Side-chain swaps in an antibody Fv against a Streptomyces anti-sigma factor antagonist

The target is an anti-sigma factor antagonist from Streptomyces: MTDSISVAKVTVELDVSTAGAMRKMLVDLVKQGRFFLVVDLTGVDHVDSTGVGVFIGVLKRIRAHDGALALVLTSDGVLRYFRWAGLTKVFPIFGTVDTAVEFLGREVPNAHA

The starting Fv is: VH: EVQLVQSGAEVKKPGSSVKVSCKASGGTSGIYSISWVRQAPGQGLEWMGGILPVVGITEYAQKFQGRVTITADESTSTAYMELSSLRSEDTAVYYCARQDFDTEIGFDSWGQGTLVTVSS VL: NFMLTQPHSVSESPGKTVTISCTRSSGSIEEYGAYWYQQRPGSAPTTVIYRNKNRFSGVPDRFSGSIDSSSNSASLTISGLKTEDEADYYCQSYDFDTNIQVFGGGTKLTVL

Backbone model:
């Protein structure tokens, strides 16, 4: 079940200077056939539209493969950004990696018939 | 600087529909929403709903749920609001307004308004 | 769902100070944020105050915003009133659980 889920931990702020490396990392996972992704943002205190645009772009790519993407974040400022932009309806958001992985486990097709 | 230009005024009969356009130019980057806000003659501003064009997510005020449809065409930077089953109380100026979530300024650009008149 | 309540009208003399209130019925107005718009007849609204107390670019410093957490209200204060301040003023806020936005009923400011 969890072997089909990839966890990517982000350790730097998401902005124009770091977004390219993050996009490459996540897109490379999708190119390897990893369509169920958990992005761990617990180390992130600030995002902007450039950083969030990375997640939107990756989400659109994995939806073409019937995949899913979940976010893990604990910063009130980052959570407020997603809420105000209405993106909580787009991205499932969790307080811990374990809960995000559990959620995505229900979304993986072919999980124990 | 973002400019919002709306389609022209319309006169409609009760029971019909109207579709108003809002074309954005300038300031094309980032994550933003387009909202529709109306104002009946002598009345206050009333938020009808909005769309986040980059993902197509819409939200509607309860009063308009079922009668309003908001869409966007990202290739033309144009948002649309369609209001159906028109009644005389729908006579109003309809504004589109843009909200950039990076700055948290609220509605930082407004269209010029489109007068929709509903009369028999 | 929430409501924003404003007085229907306020009036005051040039040079004086006026305060327009905006009370939110549920959820913290401070946390969700209060926004103020000015509208002159025949024109689209323009931003005056955003995120509780920040003045929009070009807005004179005699305009200020404040929050009273105990009454769950925001206030727009205009000091040194000028006849050009005569307009309708709207507060606006969000519900980020539902992404609904709400305007107050508006306040007509008359400068006598």
């Amino acid at each position: 079940m969890t072997d089909s889920i990839s966890v990517a931990k982000v350790t730097v702020e998401l902005d124009v200077s770091t977004a390219g490396a993050m996009r490459k990392m996540l897109v490379d996972l999708v190119k390897q056939g990893r369509f169920f992704l958990v992005v761990d943002l617990t180390g992130v205190d600030h995002v902007d539209s450039t950083g969030v645009g990375v997640f939107i772009g990756v989400l659109k790519r994995i939806r073409a493969h019937d995949g899913a993407l979940a976010l893990v974040l604990t910063s009130d400022g980052v959570l407020r950004y997603f809420r105000w932009a209405g993106l909580t309806k787009v991205f499932p958001i969790f307080g811990t990696v374990d809960t995000a992985v559990e959620f995505l486990g229900r979304e993986v097709p072919n999980a124990h018939a | 600087e973002v400019q919002l230009v709306q389609s022209g005024a319309e006169v409609k009969k009760p029971g019909s529909s109207v579709k108003v356009s809002c074309k954005a130019s300038g300031g094309t980057s980032g994550i933003y929403s387009i909202s529709w806000v109306r104002q009946a003659p002598g009345q206050g501003l009333e938020w009808m709903g909005g769309i986040l064009p980059v993902v197509g997510i819409t939200e509607y005020a309860q009063k308009f749920q079922g009668r309003v449809t908001i869409t966007a065409d990202e290739s033309t930077s144009t948002a649309y609001m369609e209001l159906s089953s028109l009644r005389s109380e729908d006579t109003a100026v309809y504004y589109c307004a843009r909200q950039d979530f990076d700055t948290e300024i609220g509605f930082d650009s407004w269209g010029q308004g489109t007068l929709v008149t509903v009369s028999s | 769902n929430f409501m924003l309540t404003q007085p229907h009208s306020v009036s005051e003399s040039p040079g004086k100070t006026v305060t327009i209130s905006c009370t939110r019925s549920s959820g913290s107005i401070e946390e969700y944020g209060a926004y103020w718009y000015q509208q002159r007849p025949g024109s689209a609204p323009t931003t005056v105050i955003y995120r509780n107390k920040n003045r929009f670019s070009g807005v004179p410093d005699r305009f200020s915003g404040s929050i009273d957490s105990s009454s769950n209200s925001a206030s727009l204060t205009i000091s040194g009133l000028k006849t050009e301040d005569e307009a309708d003023y709207y507060c606006q806020s969000y519900d980020f659980d539902t992404n609904i936005q709400v305007f107050g009923g508006g306040t007509k400011l008359t400068v006598l």

All structures here, and every verdict on whether a swap strengthens, weakens or maintains binding, come from computation rather than measurement.

The first candidate is H:D102->I (H: and L: mark the heavy and light chains, target residues have no prefix, and each chain is numbered sequentially). This CDR-H3 aspartate rests against D48 and S49 and hydrogen-bonds to Y81 and to the side chain and backbone of S49. Predicted affinity falls. The variant cannot be placed reliably on the target, plausibly because isoleucine cannot supply those hydrogen bonds.

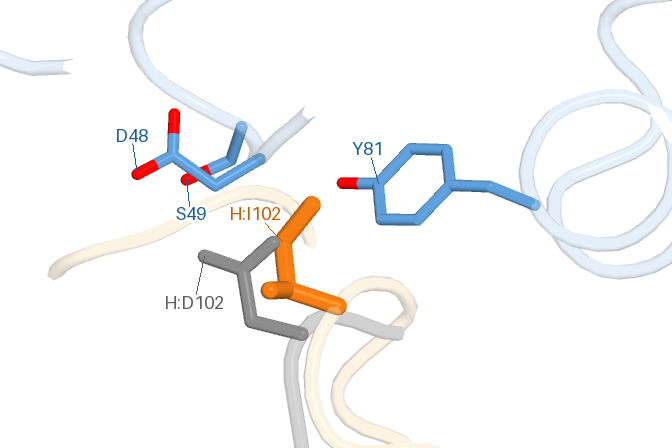
H:D102->I laid onto the earlier pose near D48, S49 and Y81, with the old side chain gray, the new one orange and target residues blue. Only one of the repeated predictions is pictured each time, with dashes for its possible hydrogen bonds; some don't hold up in repeat predictions, and the text doesn't count them.

Next door, H:F101->I replaces a ring that contacts Y81, W84 and A85. Predicted affinity is essentially unchanged, and the starting design remains the incumbent. Isoleucine keeps Y81 and A85 but gives up W84, which suggests that the ring is dispensable.

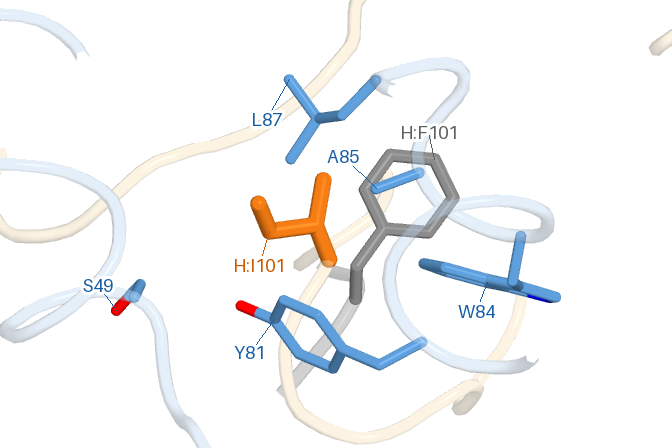
H:F101->I with S49, Y81, W84, A85 and L87.

In CDR-L3, L:Q101->W changes a glutamine that has no lasting contact with the target. The modelled interface improves, and this candidate becomes the incumbent. The tryptophan lies against W84, while L:D97 gains a salt bridge to R83, and L:N99 and the L:T98 backbone hydrogen-bond to K89. The large ring probably fills a gap and steadies the surrounding loop.

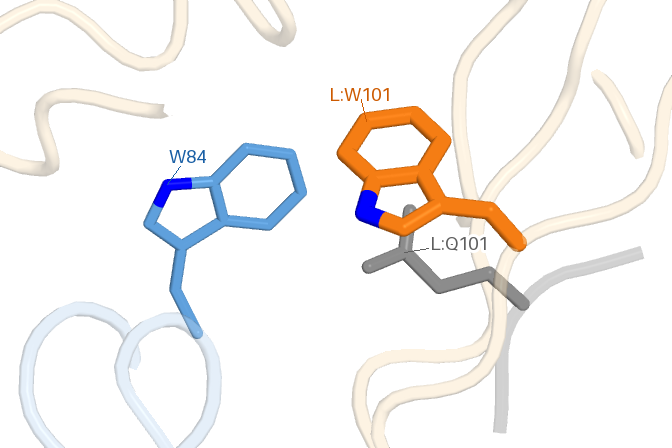
L:Q101->W beside W84.

H:I57->S puts a small polar residue in place of a CDR-H2 isoleucine that touches V90. The predicted effect is neutral, and the swap is not kept. Serine makes no persistent contact, and the L:T98 and L:N99 bonds to K89 disappear, so these interactions seem to contribute little here.

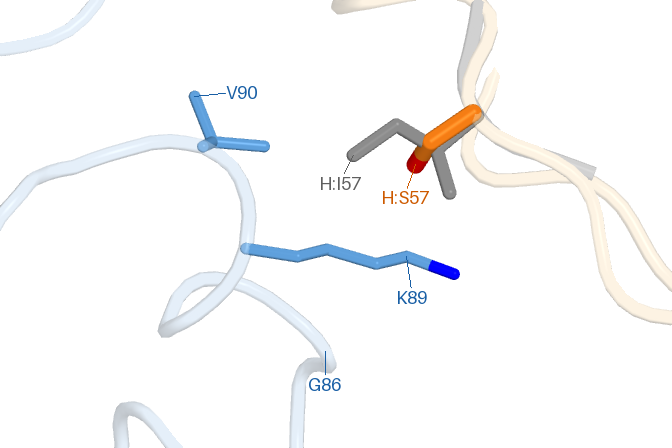
H:I57->S with G86, K89 and V90.

H:I57->L exchanges the same isoleucine, still against V90, for its isomer. The modelled interface deteriorates. The Fv shifts, leaving leucine just grazing S49 and G53 and separating H:I31 from I56. Since serine is tolerated, losing V90 is an unlikely cause; leucine's different branching may instead fit poorly in the original pose.

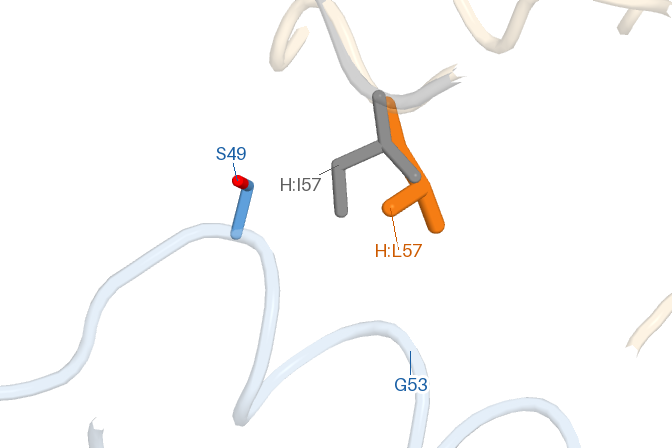
H:I57->L near S49 and G53, with the old binder laid onto the new pose.

L:W101->V shrinks the tryptophan that meets W84. The predicted effect is negative. Valine has no stable hold on the target, and the L:D97 salt bridge goes, along with hydrogen bonds from L:Y94 to the W84 backbone and from L:T98 to K89. Hydrophobic character apparently needs enough reach to be useful here.

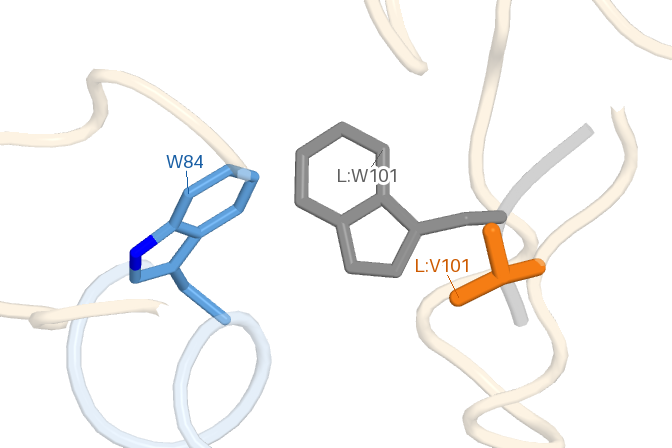
L:W101->V beside W84.

Also in CDR-L3, L:F96->D substitutes an acid for a ring lying against R83 and W84. Predicted affinity holds about level, and the incumbent stands. Aspartate leaves W84 but stays against R83 and forms a salt bridge with it. Elsewhere H:Q99 and H:T103 engage W84, while H:L52 parts from L87 and H:E74 loses a salt bridge to K60. The gains and losses may simply cancel.

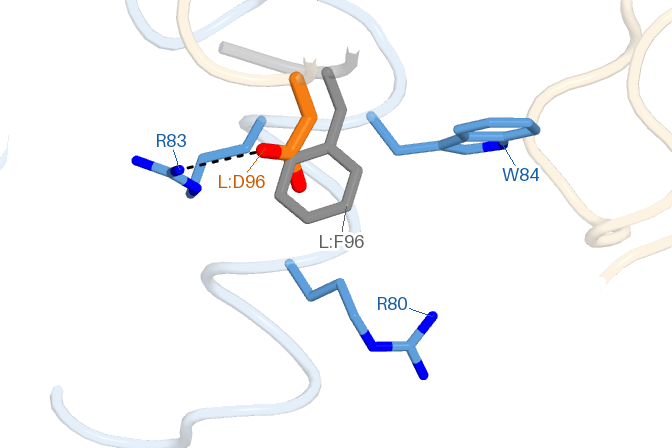
L:F96->D with R80, R83 and W84.

H:F101->I returns, now alongside L:W101, again replacing the ring that contacts Y81, W84 and A85. Predicted affinity rises, and the swap is carried forward. Isoleucine sits against S49 and A85, while H:I31 loses I56 and H:L52 loses L87. These contacts do not explain the gain. One possibility is that the smaller residue becomes advantageous only once the light chain covers more of W84, a reason to retest neutral swaps when their surroundings change.

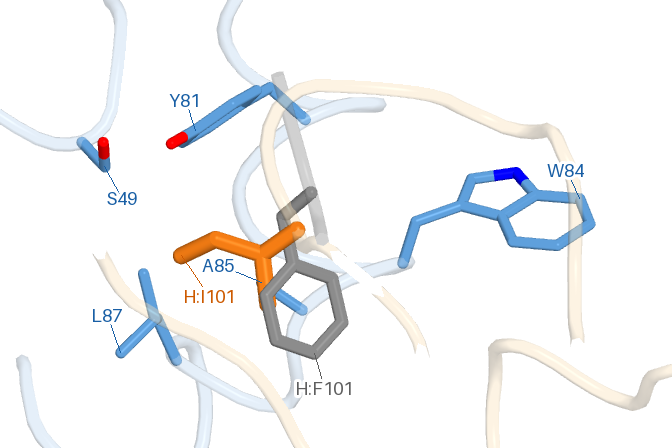
H:F101->I with S49, Y81, W84, A85 and L87.

In CDR-H1, H:I31->Y enlarges a residue that touches S49 and V52. The modelled interface deteriorates sharply. Tyrosine contacts S49, G53 and I56 but not V52, and L:N99 loses its bond to K89. The ring may be too bulky to sit comfortably against this helical surface, however much of it the ring reaches.

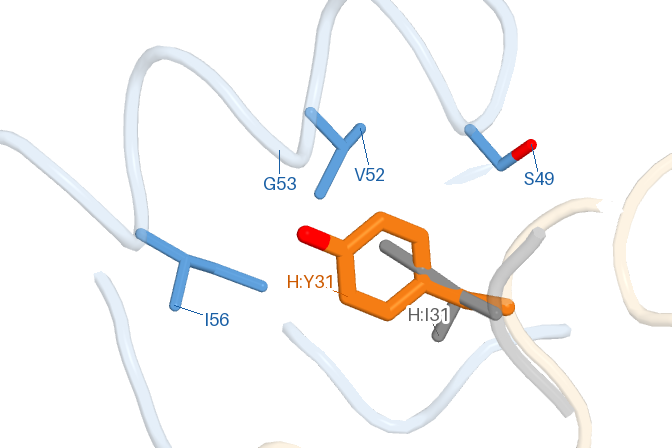
H:I31->Y with S49, V52, G53 and I56.

H:Q99->I alters a CDR-H3 glutamine that only brushes W84. The predicted effect is positive, making this candidate the incumbent. Isoleucine makes fuller contact with W84, probably because a branched hydrocarbon suits the indole ring better than a polar amide, which is costly to remove from water.

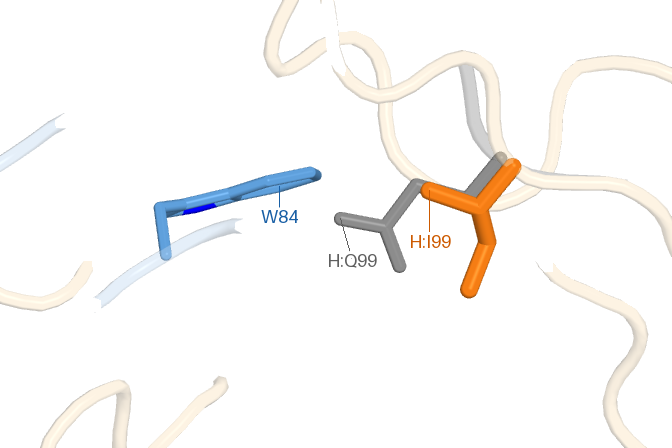
H:Q99->I beside W84.

L:Y35->L replaces a CDR-L1 tyrosine that also makes only glancing contact with W84. Predicted affinity falls steeply. Leucine finds no regular partner on the target, and H:I99 comes away from W84, although L:D97 gains a salt bridge to R83. The tyrosine may buttress the residues around W84, a role its slight direct contact would conceal.

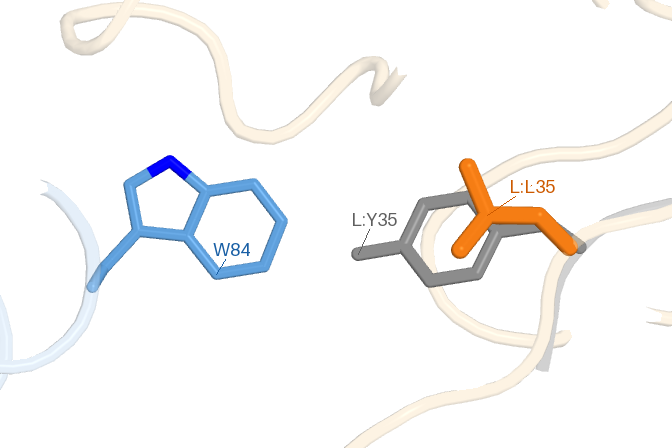
L:Y35->L beside W84.

H:D102->N keeps the shape but removes the charge of the aspartate that touches D48 and hydrogen-bonds to S49 and Y81. The modelled interface deteriorates. Asparagine still bonds to Y81 and the S49 backbone, but loses the S49 side-chain bond and the D48 contact; H:I101 also leaves S49. Together with the isoleucine result at this position, this suggests that the site prefers a carboxylate, whose oxygens can both accept hydrogen bonds.

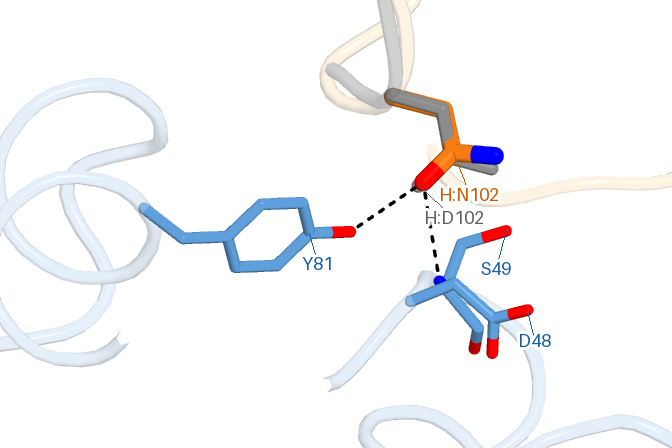
H:D102->N with D48, S49 and Y81.

L:W101->R trades the tryptophan against W84 for a long, positively charged side chain. Predicted affinity falls. Arginine merely skims W84, L:N99 loses its bonds to K89 and the R83 backbone, and H:E59 no longer nestles against K89. With glutamine, valine and arginine all trailing tryptophan, a broad aromatic surface seems to be what this position needs.

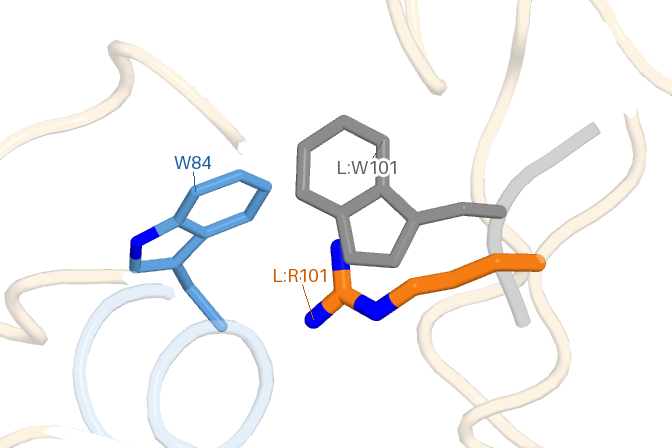
L:W101->R beside W84.

L:Y94->G removes a CDR-L3 side chain that leans on W84 and hydrogen-bonds to its backbone. The predicted effect is strongly negative. Glycine keeps no contact with the target, and the bond from L:N99 to K89 is lost. The swap probably opens a cavity beside W84 and may also loosen the loop.

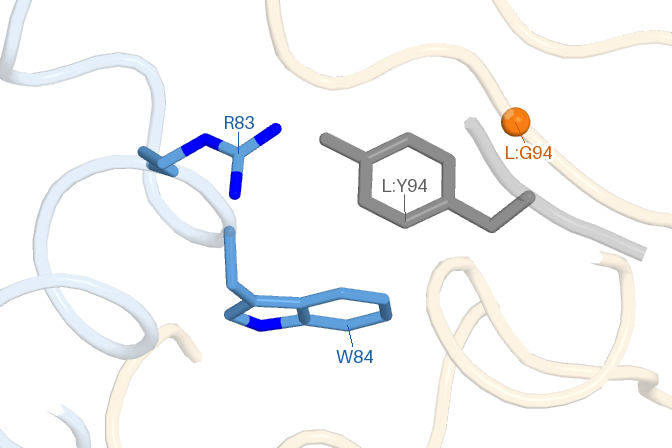
L:Y94->G with R83 and W84.

The best design overall is H:Q99->I/H:F101->I/L:Q101->W. Its interface is modelled with confidence, and its predicted affinity is far above that of the starting Fv.

Its sequence is: VH: EVQLVQSGAEVKKPGSSVKVSCKASGGTSGIYSISWVRQAPGQGLEWMGGILPVVGITEYAQKFQGRVTITADESTSTAYMELSSLRSEDTAVYYCARIDIDTEIGFDSWGQGTLVTVSS VL: NFMLTQPHSVSESPGKTVTISCTRSSGSIEEYGAYWYQQRPGSAPTTVIYRNKNRFSGVPDRFSGSIDSSSNSASLTISGLKTEDEADYYCQSYDFDTNIWVFGGGTKLTVL

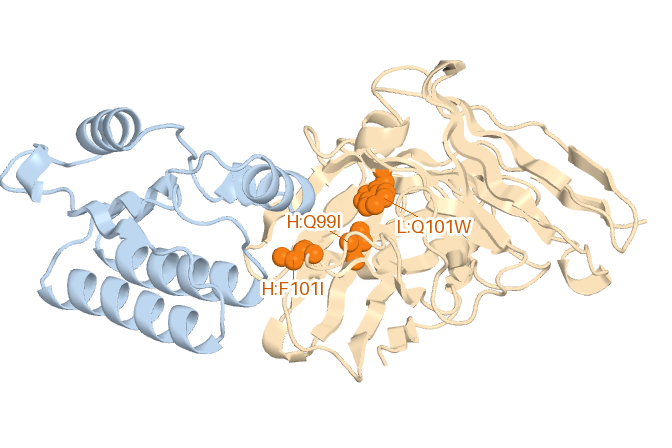
The final complex, with the target pale blue, the binder pale orange and the side chains of H:Q99->I/H:F101->I/L:Q101->W as orange spheres.

Above all, the predictions favor a binder that surrounds W84 with aromatic and hydrophobic side chains: tryptophan at L:101, tyrosine at L:94 and isoleucine at H:99, with tyrosine at L:35 in apparent support. They also favor a polar anchor, aspartate at H:102 bonded to S49 and Y81, with compact isoleucines nearby at H:101 and H:31. In the model, H:V54 and H:V55 cover I56, and H:E59 and H:E104 pair with K89 and R80 respectively, though no swap tests these positions.

There is some latitude at L:96, which accepts aspartate, and at H:57, which accepts serine. The changes the predictions disfavor are leucine at H:57, a bulky ring at H:31, loss of the carboxylate at H:102, and removal of the aromatic side chains at L:35, L:94 or L:101.